The target is a eukaryotic N-terminal E2 ubiquitin-conjugating enzyme.

Target sequence: MSNTMEKRLQKELMKLVSEPPAGVTFDSESADSKLTLWKVKVVGAKDTLYDGESFILQFKFTPKYPFESPQVIFIGPNIPVHPHIYSNGHICLSILTDDWSPALSVQAVCLSIVSMLSSCKKKVRPPDNVVYVSTCSKNPKKTNWYYHDDSQS

Starting binder sequence: NKKRKKEIREAKKMLKMFKKYFKEFLNMLEEEGGGLELEDDRELFFMYIGMITMFQEKLDKLEAQ

Folding the sequences together gives this model.
């Protein structure tokens, strides 16, 4: 029910605020009444390709959360250039789709995304970026993902 | 200084947010029968108290300087 989702999100919010992954900051102005839409600031880690860069990550939750993954996209003027991040902010990360588990959390997703950014070897868009962006659903959870070969990143 | 003023603003925003969510949580408990008999509800209750206390103490320290 919605109370179960709300209680889960309340716990996750307090854990994210009290124990944030490095470079991750919850945007308190985004946390309006229902907790169904969150914005999180992500700062690129020192000594990575994203050192000194700042991004905005948006989480949108459905009533089935945590049994259904949140919608997680980059928004705003600064979308990281990465082999698994499209120019529209969509993120090719398996835990956001096929590998989602209710045991995961907003904190775990943020940590995974920071890790993905920190391990990047080359700042390029996915090879299919132009086609994907022009043809995709606005909701990346409805996209049939073909995960790219890591040797290209 | 500029960094300290920013930290005060952020602590005030966080404190206001958690106080609002705590009030809404207490209203939800009242609708459910008003008790803390469920372990999950007790945990959330004390987590809110902890967060509010933490940000209030942070704000007090920052404003005392």
């Amino acid at each position: 029910m919605s109370n179960t989702m709300e209680k889960r999100l309340q716990k996750e919010l307090m854990k994210l605020v009290s124990e944030p992954p490095a470079g991750v900051t919850f945007d308190s102005e985004s946390a309006d009444s229902k907790l169904t839409l969150w914005k999180v600031k992500v700062v690129g880690a020192k000594d990575t390709l994203y050192d000194g860069e700042s991004f905005i990550l948006q989480f949108k939750f459905t009533p089935k959360y945590p049994f259904e993954s949140p919608q997680v996209i980059f928004i705003g003027p600064n979308i990281p250039v990465h082999p698994h991040i499209y120019s529209n902010g969509h993120i090719c990360l398996s835990i956001l789709t096929d590998d989602w588990s209710p045991a995961l959390s907003v904190q775990a997703v943020c940590l995974s995304i920071v890790s993905m950014l920190s391990s990047c070897k080359k700042k390029v868009r996915p090879p299919d970026n132009v086609v994907y962006v022009s043809t995709c659903s606005k909701n990346p959870k409805k996209t049939n993902w073909y995960y790219h070969d890591d040797s290209q990143s | 200084n500029k960094k300290r003023k920013k930290e005060i603003r952020e602590a005030k925003k966080m404190l206001k947010m958690f106080k609002k969510y705590f009030k809404e949580f207490l209203n939800m408990l009242e609708e459910e029968g008003g008790g803390l008999e469920l372990e999950d509800d007790r945990e959330l209750f004390f987590m809110y108290i902890g967060m509010i206390t933490m940000f209030q103490e942070k704000l007090d320290k920052l404003e005392a300087q």

All structures and binding outcomes here are computer predictions rather than measurements.

Which direction does predicted binding move with the binder mutation F18W? Sharply downward. In the starting design, our baseline, F18 sits on the first helix against the target's L13, M14 and V17. The variant has no reliable bound pose, perhaps because tryptophan's larger ring does not fit this hydrophobic patch.

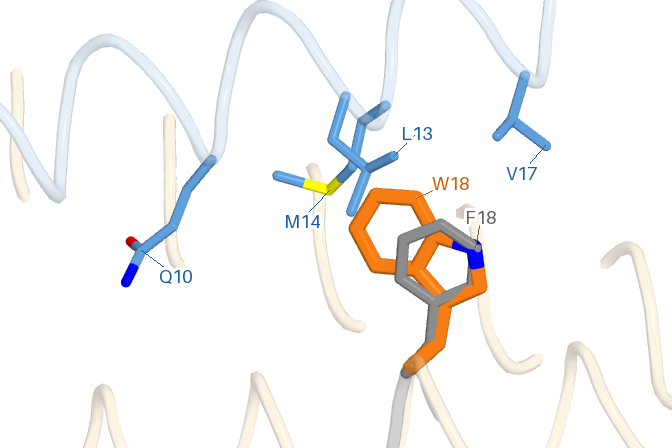
F18W overlaid on the baseline pose near target L13, M14 and V17, with the old side chain gray, the new one orange and target residues blue. The close-ups each come from a single predicted structure, whose polar contacts are dashed; some don't hold up in repeat predictions, and the text doesn't count them.

How does predicted affinity change with E24S/L38K/Y48H? It falls steeply, and no dependable complex emerges. In the baseline, binder E24 grazes target S33, L38 lies in a loop without lasting target contact, and Y48, on the second helix, rests against target Q10 and M14. This step cannot separate their effects.

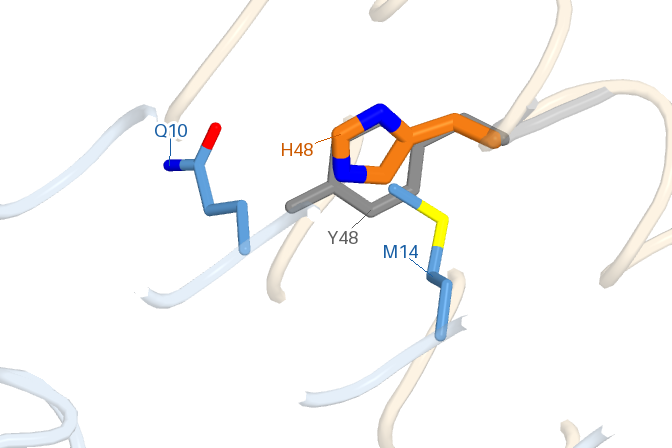
Y48H overlaid on the baseline pose near target Q10 and M14.

True or false: with F18E, the binder is predicted to bind less well than the baseline? True, far less well, and its placement becomes uncertain. Glutamate would bring a charge to the target's nonpolar L13, M14 and V17. Together with the tryptophan result, this suggests that the site needs both phenylalanine's size and its hydrophobicity.

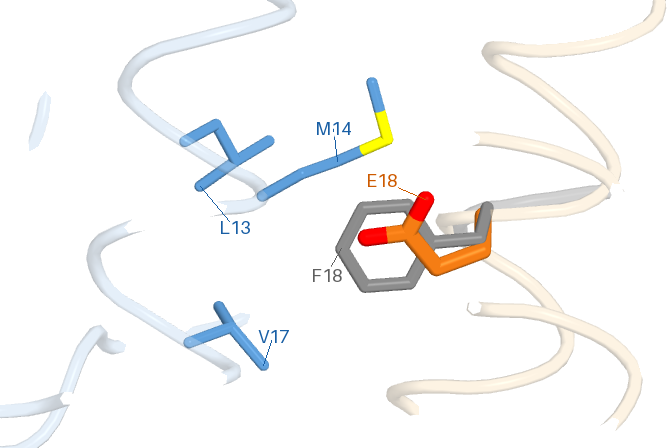
F18E overlaid on the baseline pose near target L13, M14 and V17.

Which way does M17A/D41N move modelled binding? Far downward, leaving no trustworthy pose. Binder M17, on the first helix, covers target F26, S28 and A31, while D41, on the second, forms a salt bridge with target K7. Alanine gives up reach and asparagine gives up charge, and either loss could be responsible.

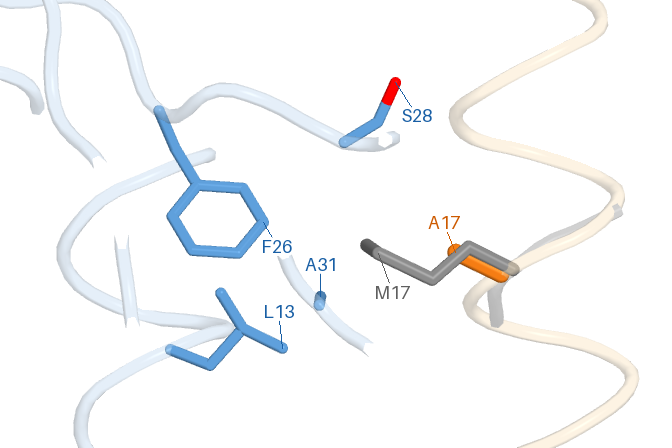
M17A overlaid on the baseline pose near target F26, S28 and A31.

What happens to predicted affinity with E32S? It drops greatly. Binder E32, at the end of the first helix, hydrogen-bonds to target N3 and pairs with target K7. Serine is short and neutral, so it probably cannot sustain this anchor, and the model finds no convincing complex.

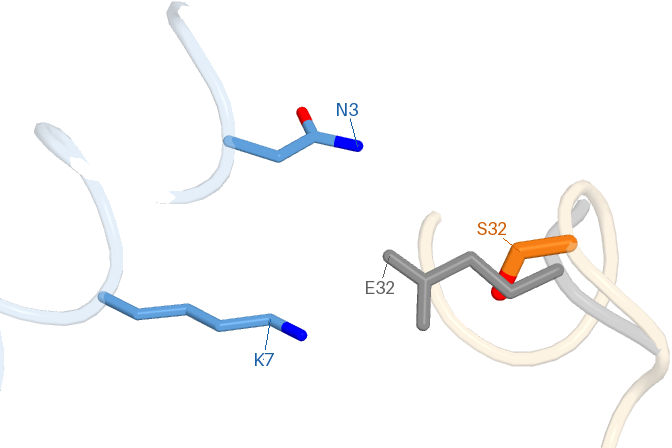
E32S overlaid on the baseline pose near target N3 and K7.

True or false: E32H weakens predicted binding? True, and by a wide margin, again without a settled pose. Histidine is larger than serine and can hydrogen-bond, but it offers target K7 no negative charge. Polarity alone appears insufficient here.

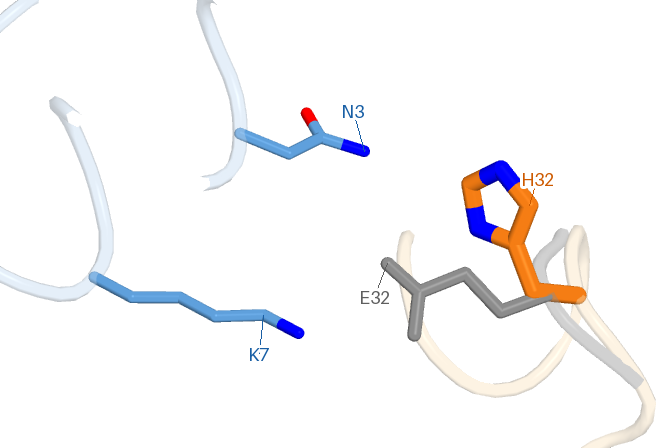
E32H overlaid on the baseline pose near target N3 and K7.

Where does computed binding go with E32K/M51G? Steeply down, with no reliable placement. Lysine would face target K7 with a like charge. Glycine removes the second-helix methionine that lies against target M14, V17 and S18, and may loosen that helix. Since other replacements of binder E32 are damaging alone, the cost of M51G remains unknown.

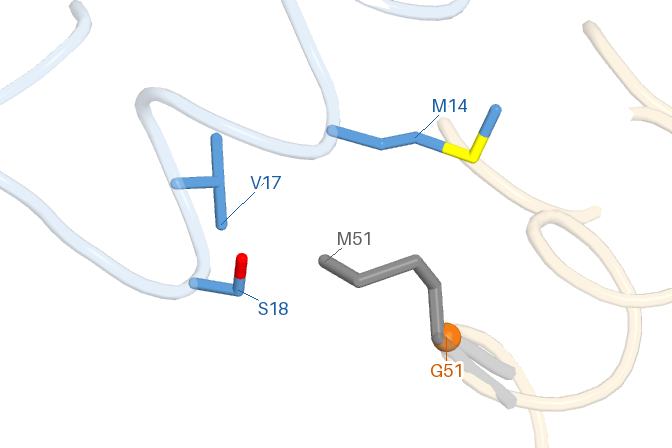
M51G overlaid on the baseline pose near target M14, V17 and S18.

How does predicted affinity respond to E24S? It rises greatly, and this variant becomes the baseline. The binder's glutamate only brushed target S33, whereas serine hydrogen-bonds to target E6. A small hydroxyl-bearing side chain plausibly suits this acidic neighbor better than another acid does.

Contacts shift elsewhere too. Binder M17 gains target L13, Y21 gains target S33, and F25 gains target K7. Binder K6 no longer sits near the like-charged target K41, while binder M14 and M51 lose target S28 and S18, respectively. The benefit may therefore include a better seating of the whole binder.

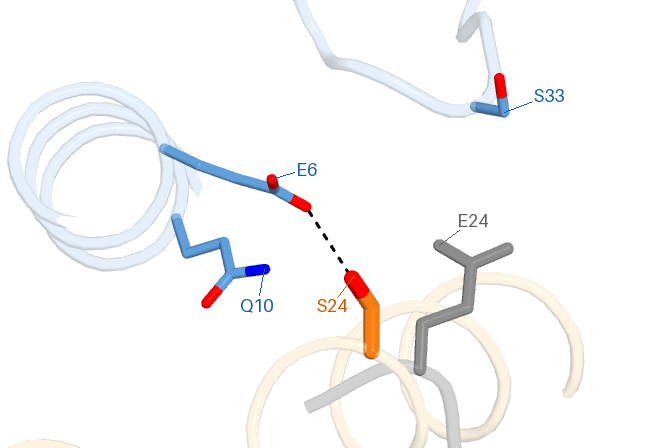
E24S with target E6, Q10 and S33.

True or false: G34N/M54R leaves the binder with lower predicted affinity than the baseline? False; it is now predicted to bind better, and both mutations are kept. Binder position 34, in the loop, has no persistent target contact before or after. On the second helix, R54 just reaches target S18, where methionine had no stable contact. So light a touch explains little, and neither mutation can be credited alone.

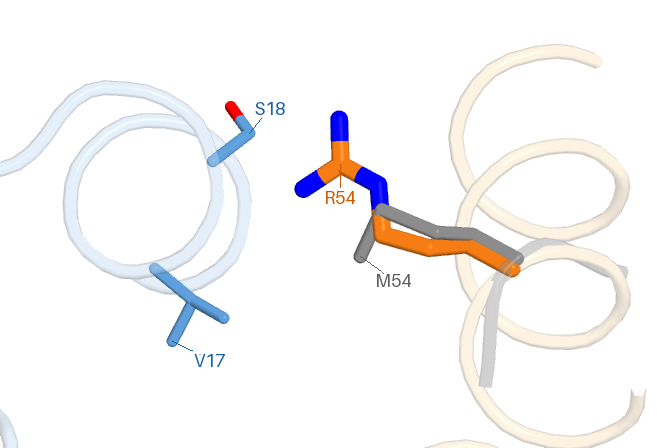
M54R with target V17 and S18.

In which direction does K20Q/D41E/L44E take predicted binding? Far downward, and the pose becomes unreliable. Binder K20, on the first helix, only skims target D32 and S33. On the second, D41E keeps the charge facing target K7 but lengthens the side chain, and L44E replaces a leucine nestled among target K7, Q10, K11 and M14. Burying an acid there could be costly despite the nearby lysines, though that mutation is not isolated.

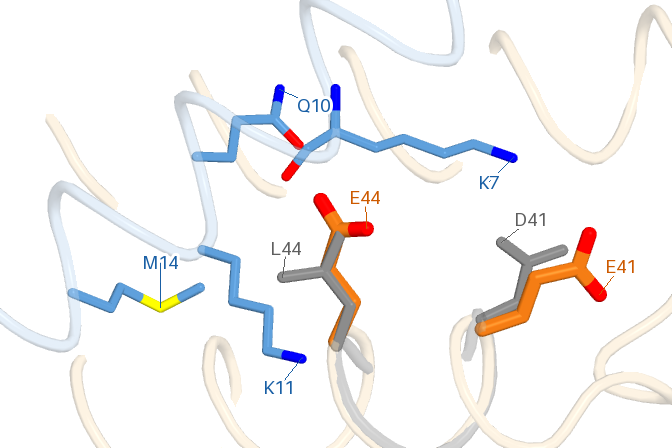
L44E/D41E overlaid on the baseline pose near target K7, Q10, K11 and M14.

What change in predicted affinity follows K3E/Y48H/I52V? It rises, and all three mutations join the baseline. Binder H48 does what tyrosine did, hydrogen-bonding to target Q10 and resting against target Q10 and M14. Binder positions 3 and 52 make no lasting target contact in either form, although binder M51 picks up target V17. These contacts do not clearly account for the gain.

E24S and Y48H have now each appeared in an improved design. That casts suspicion on L38K in the second step, although the surrounding sequence differs.

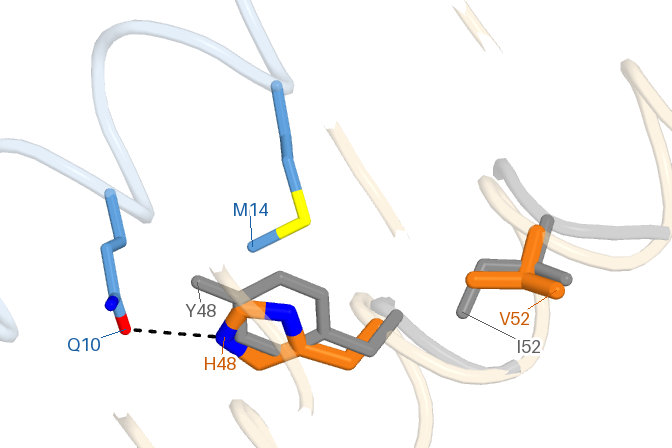
Y48H/I52V with target Q10 and M14.

True or false: M14V/D41G lowers modelled affinity? True, drastically, with no credible complex. The binder's M14, on the first helix, touches target V17, which a shorter valine might miss. Glycine removes binder D41's salt bridge to target K7. Both new residues also favor helices less, so several causes are possible.

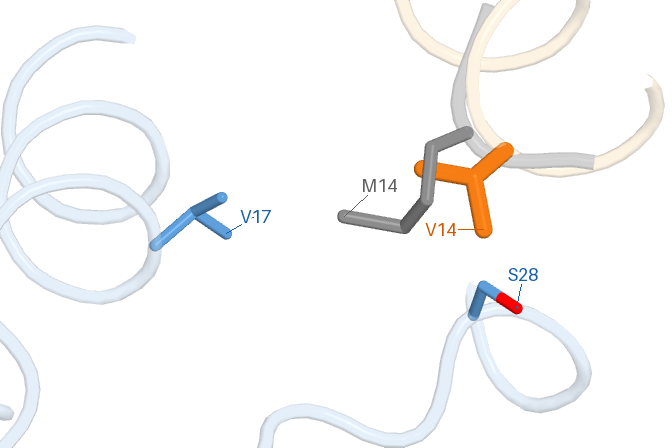
M14V overlaid on the baseline pose near target V17 and S28.

Which way does predicted binding shift with E32F/D41G/M51F? Sharply downward, and the binder finds no definite position. Target K7 loses the acids at binder positions 32 and 41, and target N3 loses a hydrogen-bond partner. A rigid ring also replaces flexible methionine against target M14 and V17. The missing acids could explain the result without M51F contributing.

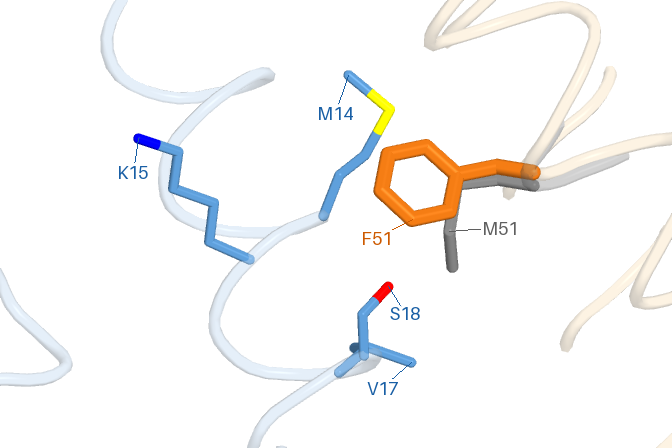
M51F overlaid on the baseline pose near target M14, K15, V17 and S18.

How is predicted affinity affected by K13L? It holds about steady, so the baseline stays. Binder K13, on the first helix, lies against target E29 and forms a salt bridge with it. Leucine keeps the packing, and binder R9 takes over the salt bridge, which may make up for the lost charge.

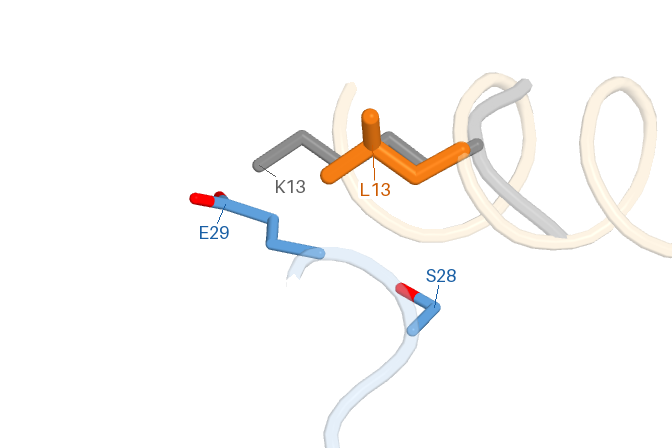
K13L with target S28 and E29.

True or false: with F18W/Y21L/M28K, the binder is expected to fall behind the baseline? True, far behind, and no firm pose remains. On the first helix, binder Y21 packs against target Q10, L13, A31 and L35 and hydrogen-bonds to the backbone of target D32, a bond leucine's side chain cannot make. Binder M28 lies along target N3, E6 and K7, where lysine would add a charge. F18W was already damaging alone, so the other two cannot be judged.

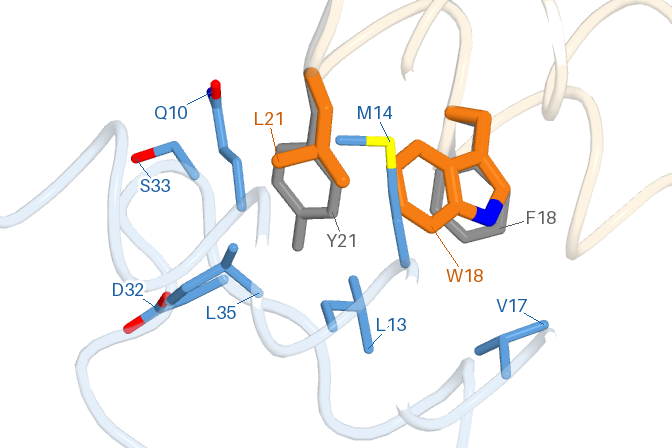
Y21L/F18W overlaid on the baseline pose near target Q10, L13, M14, V17, D32 and L35.

Where does modelled binding move with K13L/E57T? Nowhere; it stays roughly flat, and neither mutation is kept. This time binder L13 only grazes target S28, E29, A31 and D32, while position 57 on the second helix has no regular target contact either way. Binder K13's salt bridge again appears dispensable.

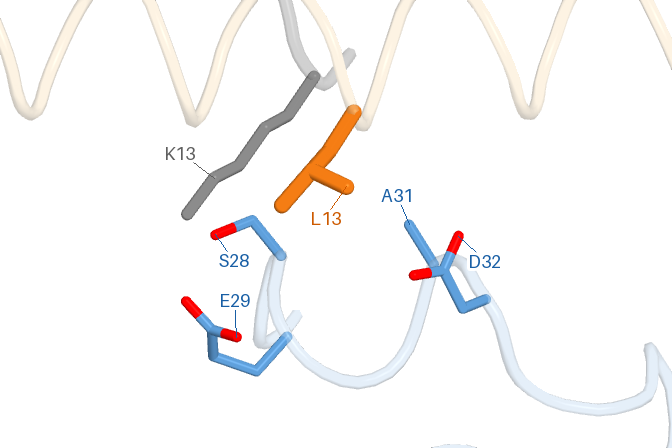
K13L with target S28, E29, A31 and D32.

What does M47Y do to predicted affinity? It lowers it greatly, leaving the complex uncertain. Binder M47, on the second helix, fits against target K11, M14 and K15. Methionine can bend along these long side chains, whereas tyrosine's ring is probably too broad and stiff.

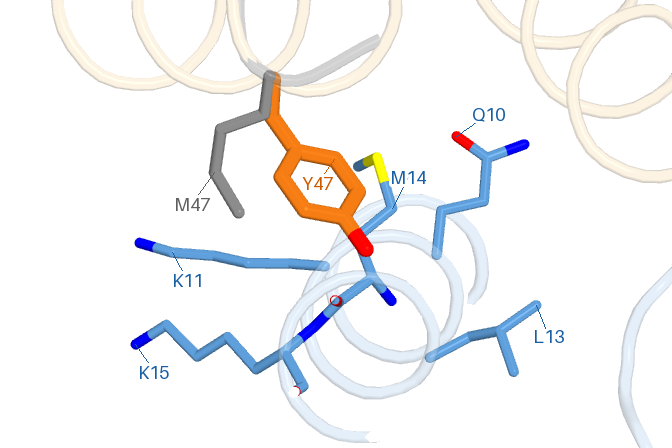
M47Y overlaid on the baseline pose near target K11, M14 and K15.

True or false: E43Q/L44V/H48M makes predicted binding weaker? True, much weaker, with no dependable pose. On the second helix, glutamine removes the charge that binder E43 pairs with target K11. Valine shortens the side chain facing target K7, K11 and M14, and methionine gives up histidine's hydrogen bond to target Q10. Any of these could matter.

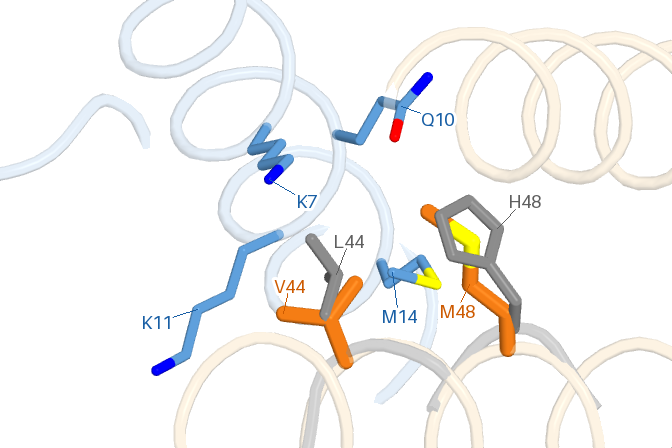
L44V/H48M overlaid on the baseline pose near target K7, Q10, K11 and M14.

The best design overall carries K3E/E24S/G34N/Y48H/I52V/M54R. It is predicted to bind far better than the starting design, and its interface is modelled with confidence.

Final binder sequence: NKERKKEIREAKKMLKMFKKYFKSFLNMLEEEGNGLELEDDRELFFMHIGMVTRFQEKLDKLEAQ

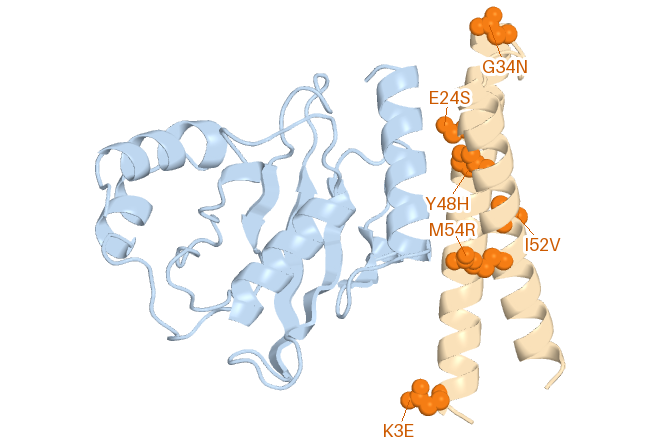
The final complex, with the target pale blue, the binder pale orange and side chains that differ from the start as orange spheres.

The predictions favor a fitted hydrophobic center over the target's L13, M14 and V17. Single mutations support phenylalanine at binder position 18 and flexible methionine at 47. Binder M14, M17, Y21, F25, M28, L44, M51 and F55 complete the packing, though none is tested alone.

Around this center, the predictions favor glutamate at binder position 32 for target N3 and K7, and a small hydrogen-bonding serine at 24 for target E6. With less direct evidence, they favor acids at binder 41 and 43 for the target's lysines, and a hydrogen-bonding ring at 48 for target Q10. Binder position 13 tolerates lysine or leucine. They argue against a larger ring or an acid at 18, tyrosine at 47, and any loss of negative charge at 32.